# Substitutions in a minibinder against a DUF4364 family protein

The target is a DUF4364 family protein from Bacillota.

Target sequence: MIHDENTNNKLLVLFVLEKLEMPVSEDLLLEMCSIDNNWIPYLYCKQVINEIIQSGLATKISSQSSRTPLVSLTSDGRICLAHFYNDIPLSTQDEVKEFVKQHRINYRKKQEFISDYFKNNDGSYTVSLKIMEVTQTLIDLKLVVATRAIATSIAANWNEKAPEVYRMLYEQLVEN

Starting minibinder: MIYVSDLTEQDVRKLKKFIRIRRDKFRRQGASEEEAFELVKGMQPPEIWPAIEVLYREVLAEE

Predicted complex (target, then binder):
Amino acid sequence: MIHDENTNNKLLVLFVLEKLEMPVSEDLLLEMCSIDNNWIPYLYCKQVINEIIQSGLATKISSQSSRTPLVSLTSDGRICLAHFYNDIPLSTQDEVKEFVKQHRINYRKKQEFISDYFKNNDGSYTVSLKIMEVTQTLIDLKLVVATRAIATSIAANWNEKAPEVYRMLYEQLVEN
Amino acid sequence: MIYVSDLTEQDVRKLKKFIRIRRDKFRRQGASEEEAFELVKGMQPPEIWPAIEVLYREVLAEE
């Protein structure tokens, strides 16, 4: 159990997803775990990613405007990781943390958090909130609110809160 | 055993990228082409070695 290479590879991928704190494409996940860092041999990594999705430890999020689904950690995946966290060698944990920290700027450059608001004819305000990844829309939300002050506050908080909001929506609407 | 014919186009592109990155590193560290080939191949499990051998040669031909 503890020294099963496939199980250890699953835990490592779950850990990477946790530290990223945002959904990422399957392609990017595979590239960072197997190509950039060689933590897991290529086909084993591809297999493990499919297996954690099929077992419900991670899940794919489809976008209406995108050809590429994203992978996100589920509540079951977080619970699994929390129970077996110590099975991941400390040196590997540190490598993942450092890689994610050093490369977050590159991953952020691939995503833009866009907010705006406009006044409606009836005096209310519509707040437009988007997460864009290069050519693909990940989130496109519209909120109707009563006042400009509320619209301004929502728009101002979007840049900081967008990744967590996306994760929360997925967890609430896919997981029960 | 896994051959190139068993791989998708995406698999081929990613494995070639893996080969380029690791070969370049070993070659800069002083490994011969023969040594780099064996080191790069050895980073993958034996069942995919037939495919890696072919893709390695393709990477060399493309340079």

All structures and effects on binding here come from computational prediction, not from laboratory measurement.

## Trial 1: E47L

Given E47L, the variant is expected to bind about as well as the starting design. In binder helix 3, E47 hydrogen bonds to target Y44, while leucine finds no lasting contact. That bond appears dispensable, and the starting design remains the best design so far.

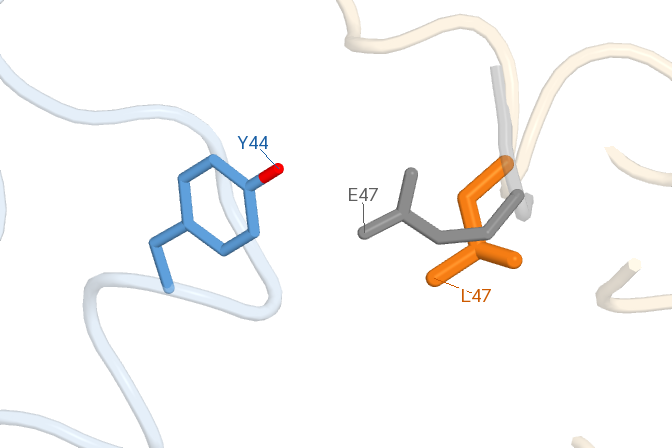
E47L beside target Y44, with the old side chain gray, the new one orange and target residues blue. Only one of the repeated predictions is pictured each time, with dashes for its possible hydrogen bonds; the discussion ignores those that don't recur across predictions.

## Trial 2: I21K and I48Q

What I21K and I48Q do to predicted binding is strengthen it. In binder helix 1, I21 only grazes target I35, whereas lysine forms a salt bridge with target D36 and a hydrogen bond to its backbone. In helix 3, glutamine rests against target L43 just as isoleucine does. Binder K14 loses its packing against target L30.

The new charge pair is a plausible benefit, but neither substitution is tested alone. Both carry forward.

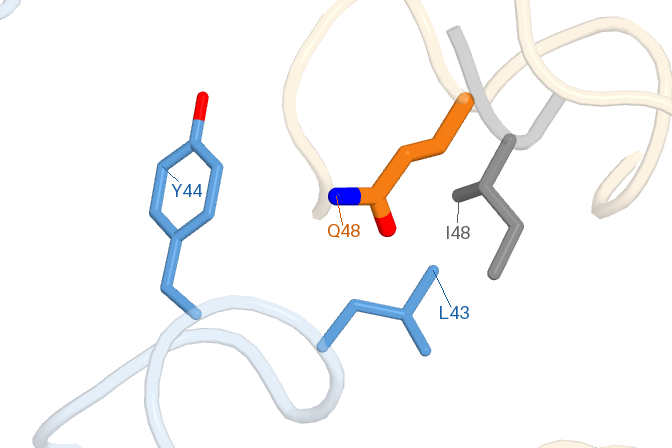
I48Q with target L43 and Y44.

## Trial 3: Q10R and D11Y

The Q10R and D11Y variant is predicted to associate far less readily than the best design so far. Both positions lie in binder helix 1. Q10 brushes target D27 and Y42, while D11 packs against and hydrogen bonds to target Y42 and forms a salt bridge with target K46.

The variant cannot be placed reliably on the target. Losing the aspartate's charge could contribute, but so could adding two bulky side chains. Both are dropped.

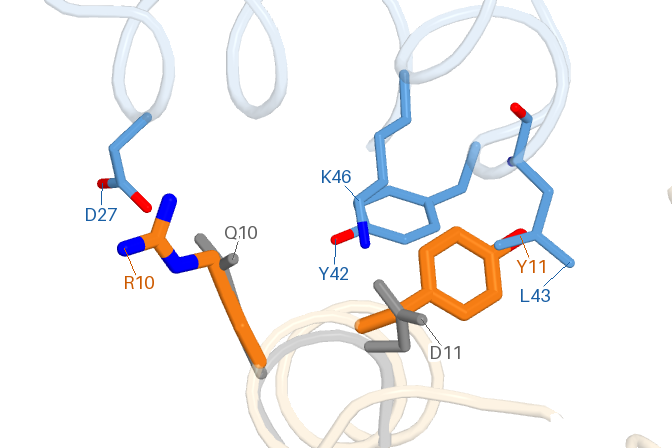
D11Y and Q10R, laid onto the earlier design's pose, with target D27, Y42, L43 and K46.

## Trial 4: K17N

Given K17N, binding is expected to fall short of the best design so far. From binder helix 1, K17 lays its hydrocarbon stem against target E31 and I35 and pairs its charge with E31. Asparagine keeps none of this, probably because it is short and neutral. Lysine stays.

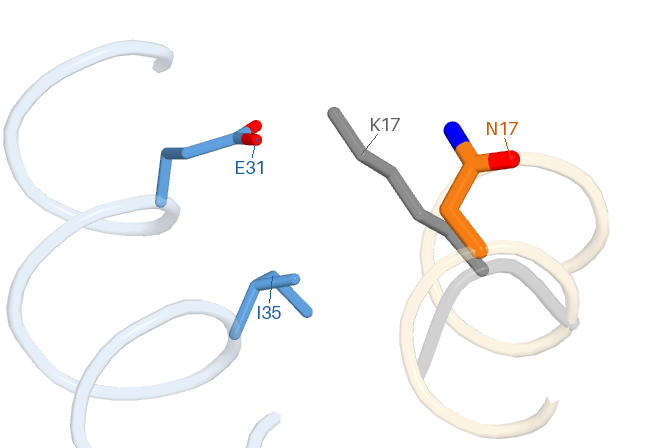
K17N with target E31 and I35.

## Trial 5: F18Y and P45L

Together, F18Y and P45L greatly weaken predicted binding. F18, in binder helix 1, lightly touches target S34, I35 and N38. P45, in the loop before helix 3, sits against target P41 and Y44. No trustworthy binding pose emerges, so this trial cannot separate the added hydroxyl from the lost proline ring. Neither substitution is kept.

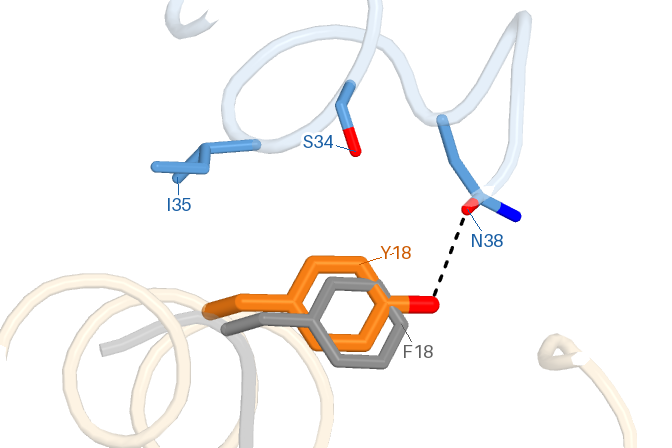
F18Y with target S34, I35 and N38.

## Trial 6: K14F

The K14F variant is predicted to associate more readily than the best design so far. In binder helix 1, K14 forms salt bridges with target D27 and E31 and leans on target Y42. Phenylalanine gives up both bridges but packs against target D27, L30, E31, I35 and Y42, while binder K17 stops packing against E31.

Despite its acidic residues, this patch seems to favor a ring that covers the nonpolar surface between them. K14F carries forward.

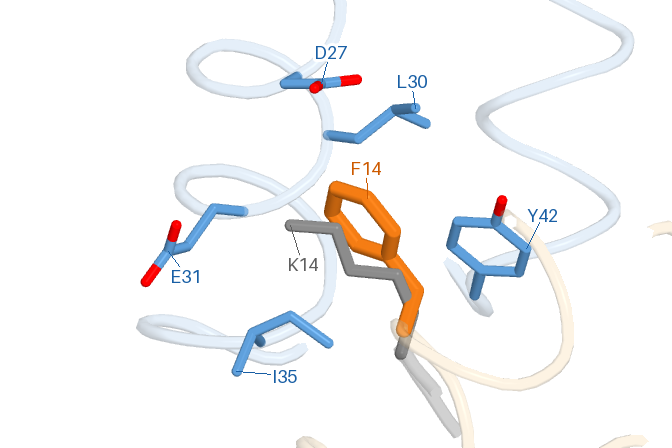
K14F with target D27, L30, E31, I35 and Y42.

## Trial 7: F18D

Given F18D, the variant is expected to bind less well than the best design so far. Aspartate still skims target S34 and I35 but no longer reaches N38. Binder K21 and R22 gain hydrogen bonds to the target backbone, and R22 takes over from binder M43 against target N38. These gains apparently cannot make up for losing a large nonpolar side chain, and F18 stays.

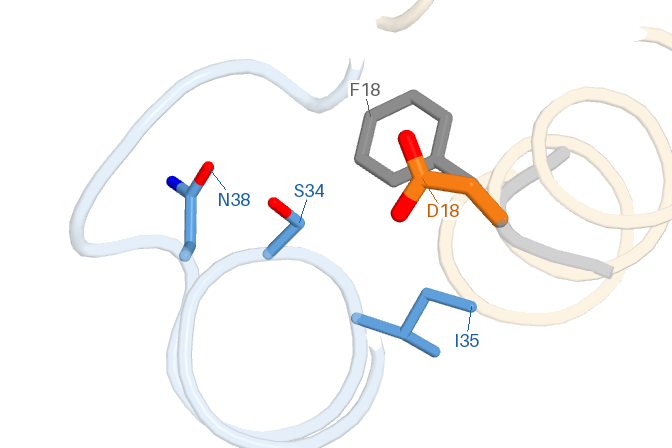
F18D with target S34, I35 and N38.

## Trial 8: Q48G

What Q48G does to predicted binding is weaken it sharply. Glycine removes the helix 3 side chain that covers target L43, and the binder shifts. Binder F14 loses target L30 and I35, and binder Q10 loses its hydrogen bond to target D27, although I2, F18 and R22 of the binder find new contacts.

Position 48 may help seat the whole binder, and glycine may also loosen the helix. Q48 stays.

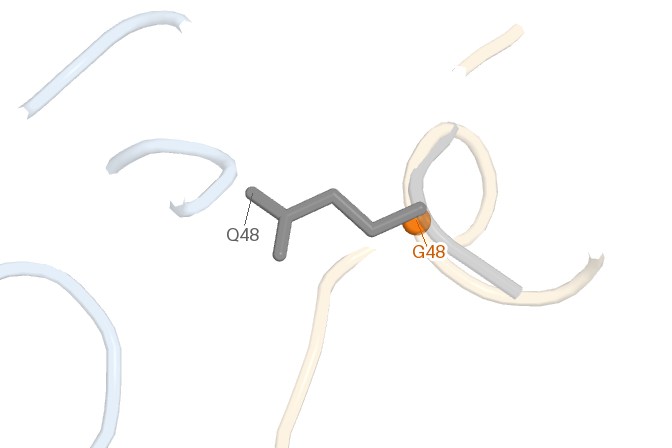
Q48G, with the old binder laid onto the new pose and no target residue near enough to draw.

## Trial 9: L15Y

The L15Y variant is predicted to associate less readily than the best design so far. In binder helix 1, L15 packs against target Y42. Tyrosine keeps that contact and reaches target L43, but binder L7 loses its hold on L43. The larger ring may simply crowd out a neighbor, and it is not kept.

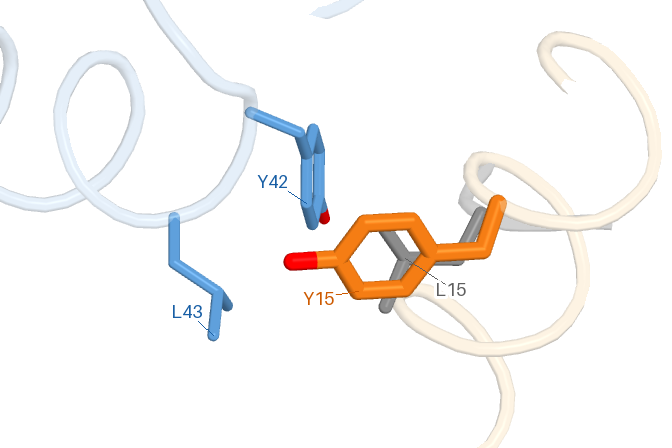
L15Y with target Y42 and L43.

## Trial 10: D11N

Given D11N, binding is expected to fall far short of the best design so far. Asparagine preserves the hydrogen bond and packing with target Y42 and adds contact with target L43, but loses the salt bridge to target K46. New links from binder Q10 to target K46 and binder R13 to target D27 do not compensate.

The two side chains are nearly the same size, which points to the negative charge as what matters. D11 stays.

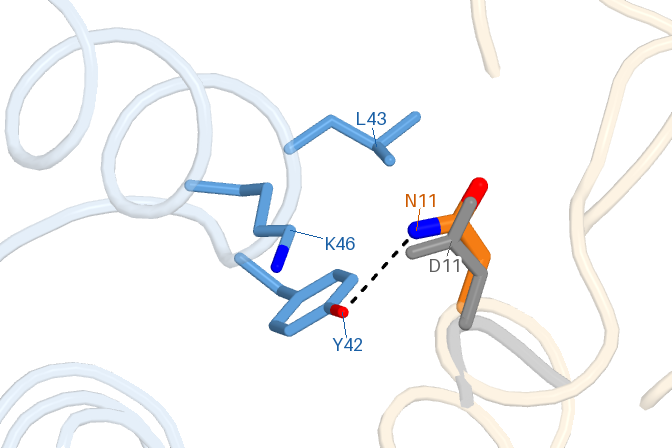
D11N with target Y42, L43 and K46.

## Trial 11: R22W

What R22W does to predicted binding is strengthen it. In binder helix 1, arginine hydrogen bonds to the backbone of target I35. Tryptophan keeps that bond and also packs against N38 in a target loop, while binder K21 trades its salt bridge with target D36 for packing.

The indole probably suits this spot because it combines a hydrogen bond donor with a broad, flat surface. R22W carries forward.

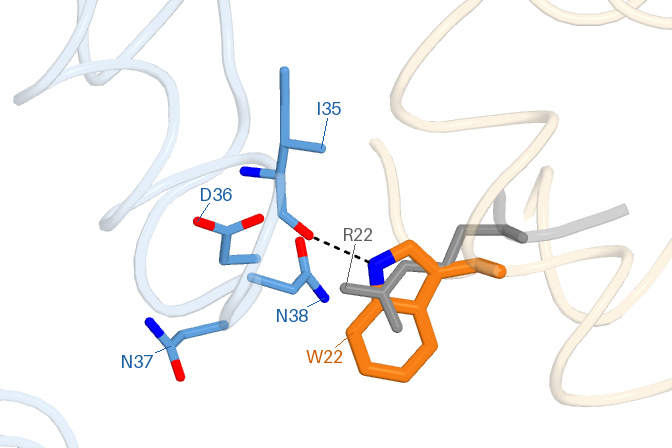
R22W with target I35, D36, N37 and N38.

## Trial 12: D11N and K17I

The D11N and K17I variant is predicted to associate far less readily than the best design so far. N11 packs against target Y42 and L43 but lacks both the Y42 hydrogen bond and the K46 salt bridge. I17 keeps contact with target I35 but cannot pair with target E31. Binder Q10 and K21 gain polar links to target K46 and D36, respectively.

D11N alone already causes a large drop, so the share due to K17I is unclear. Both are dropped.

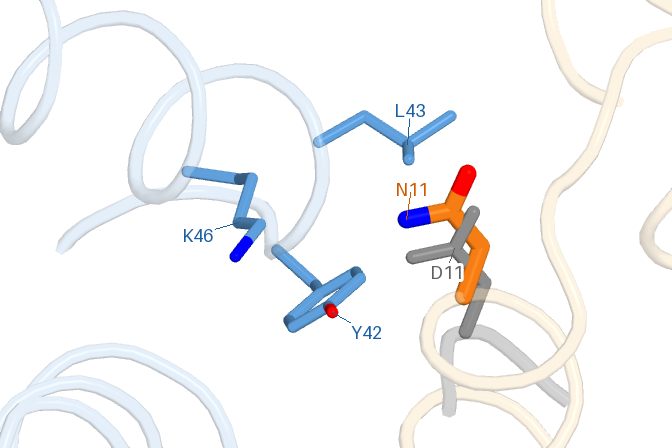
D11N in the double variant, with target Y42, L43 and K46.

## Trial 13: P45F

Given P45F, the variant is expected to bind far less well than the best design so far. Both side chains pack against target P41 and Y44, so the contacts do not explain the loss. Proline may hold the binder loop in shape, which would also fit the trial containing P45L. P45 stays.

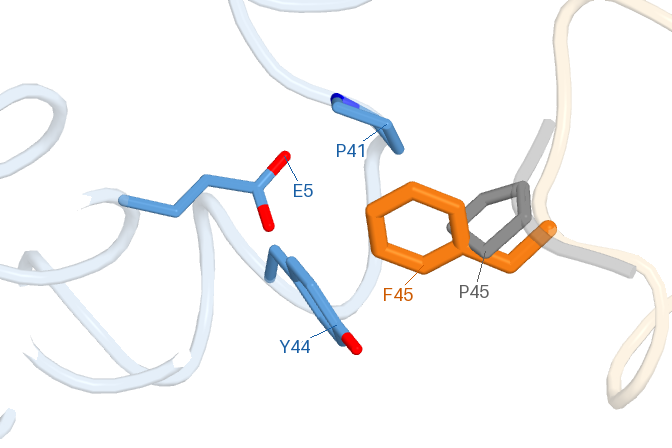
P45F with target E5, P41 and Y44.

## Trial 14: F18Q

What F18Q does to predicted binding is weaken it. Glutamine retains the packing against target I35 and adds hydrogen bonds to target N38 and the S34 backbone. Binder K21 regains its salt bridge with target D36, and binder W22 reaches target N37. Even so, these additions seem worth less than the phenyl ring, which stays.

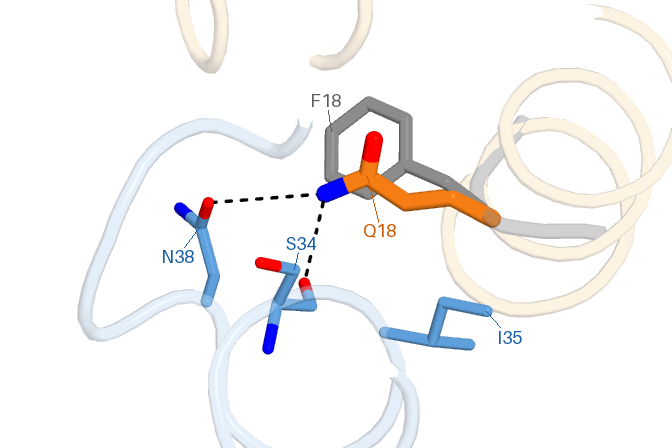
F18Q with target S34, I35 and N38.

## Trial 15: F18A

The F18A variant is predicted to associate less readily than the best design so far. Alanine still touches target I35, so no contact partner is lost. A methyl group presumably buries less surface than a ring, and F18 is retained.

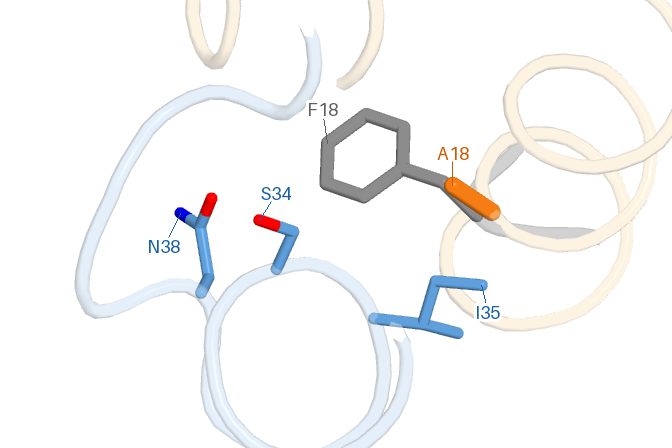
F18A with target S34, I35 and N38.

## Trial 16: K21N

Given K21N, the variant is expected to roughly equal the best design so far. Lysine's packing against target I35 and D36 gives way to a hydrogen bond with the I35 backbone. Binder W22 gains target N37, while binder F18 loses I35. A positive charge seems unnecessary here, but with no clear gain, K21 stays.

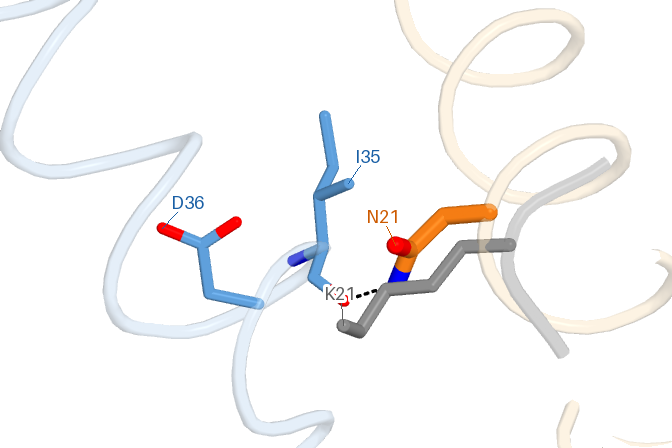
K21N with target I35 and D36.

## Trial 17: L7F

What L7F does to predicted binding is weaken it. L7, in the binder loop before helix 1, shares target L43 with binder I2. Phenylalanine keeps its own contact, but I2 loses contact, perhaps pushed aside by the ring. Leucine stays.

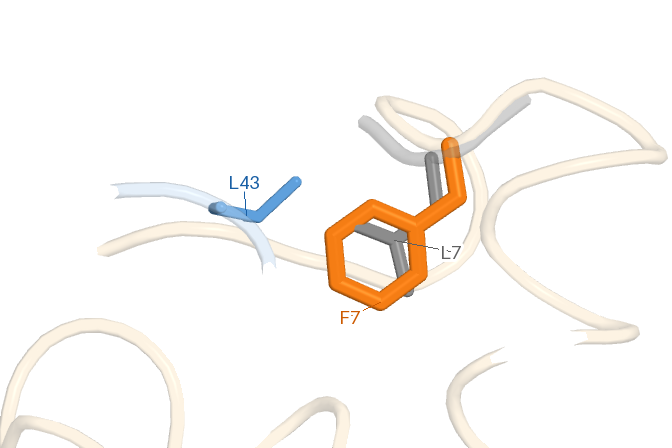
L7F with target L43.

## Trial 18: L7W

The L7W variant is predicted to associate far less readily than the best design so far. Tryptophan also touches target L43 at the expense of binder I2. A bigger loss with a bigger ring suggests that space is tight, and L7 stays.

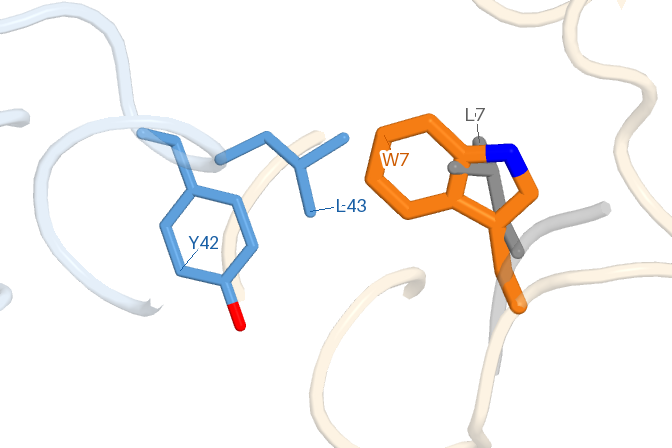
L7W with target Y42 and L43.

## Trial 19: F18R

Given F18R, binding is expected to fall short of the best design so far. Arginine hydrogen bonds to target N38 and the S34 backbone but gives up packing against target I35. Binder K21 swaps packing on target D36 for a bond to its backbone, and binder W22 reaches target N37. Polar contacts again seem a poor replacement for phenylalanine, which stays.

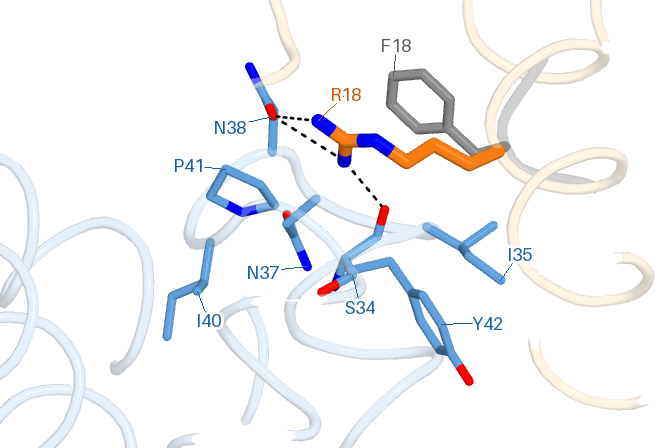
F18R with target S34, I35, N37, N38, I40, P41 and Y42.

## The final design and what the target favors

The best design overall comes from trial 11 and carries K14F, I21K, R22W and I48Q. It is predicted to bind far better than the starting design, with a confidently modelled interface.

Final minibinder: MIYVSDLTEQDVRFLKKFIRKWRDKFRRQGASEEEAFELVKGMQPPEQWPAIEVLYREVLAEE

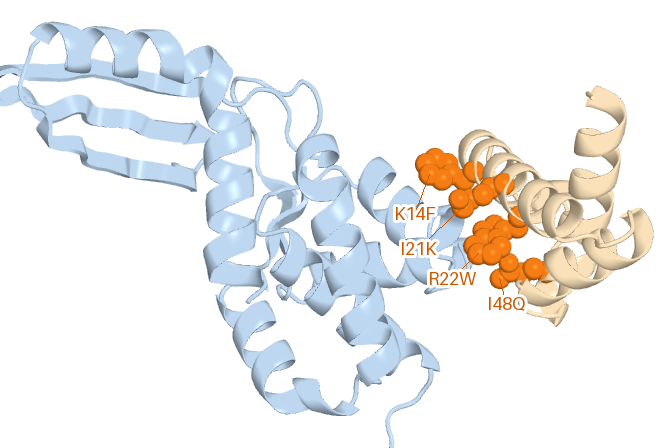
The final complex, with the target pale blue, the binder pale orange and side chains that differ from the start as orange spheres.

The predictions favor three aromatic side chains on binder helix 1: F14 across target L30, I35 and Y42, F18 beside target I35, and W22 against target N38. They also favor a negative charge at binder position 11, facing target K46, and a long, positive side chain at 17, facing target E31.

Around target Y42 and L43, the models prefer moderate size: leucine at binder positions 7 and 15, and a side chain such as glutamine at 48. Proline is preferred at 45, while positions 21 and 47 tolerate the replacements tried.

The predictions argue against neutralizing D11, putting small or polar residues at 18, placing glycine at 48, or introducing aromatic rings at 7, 15 or 45.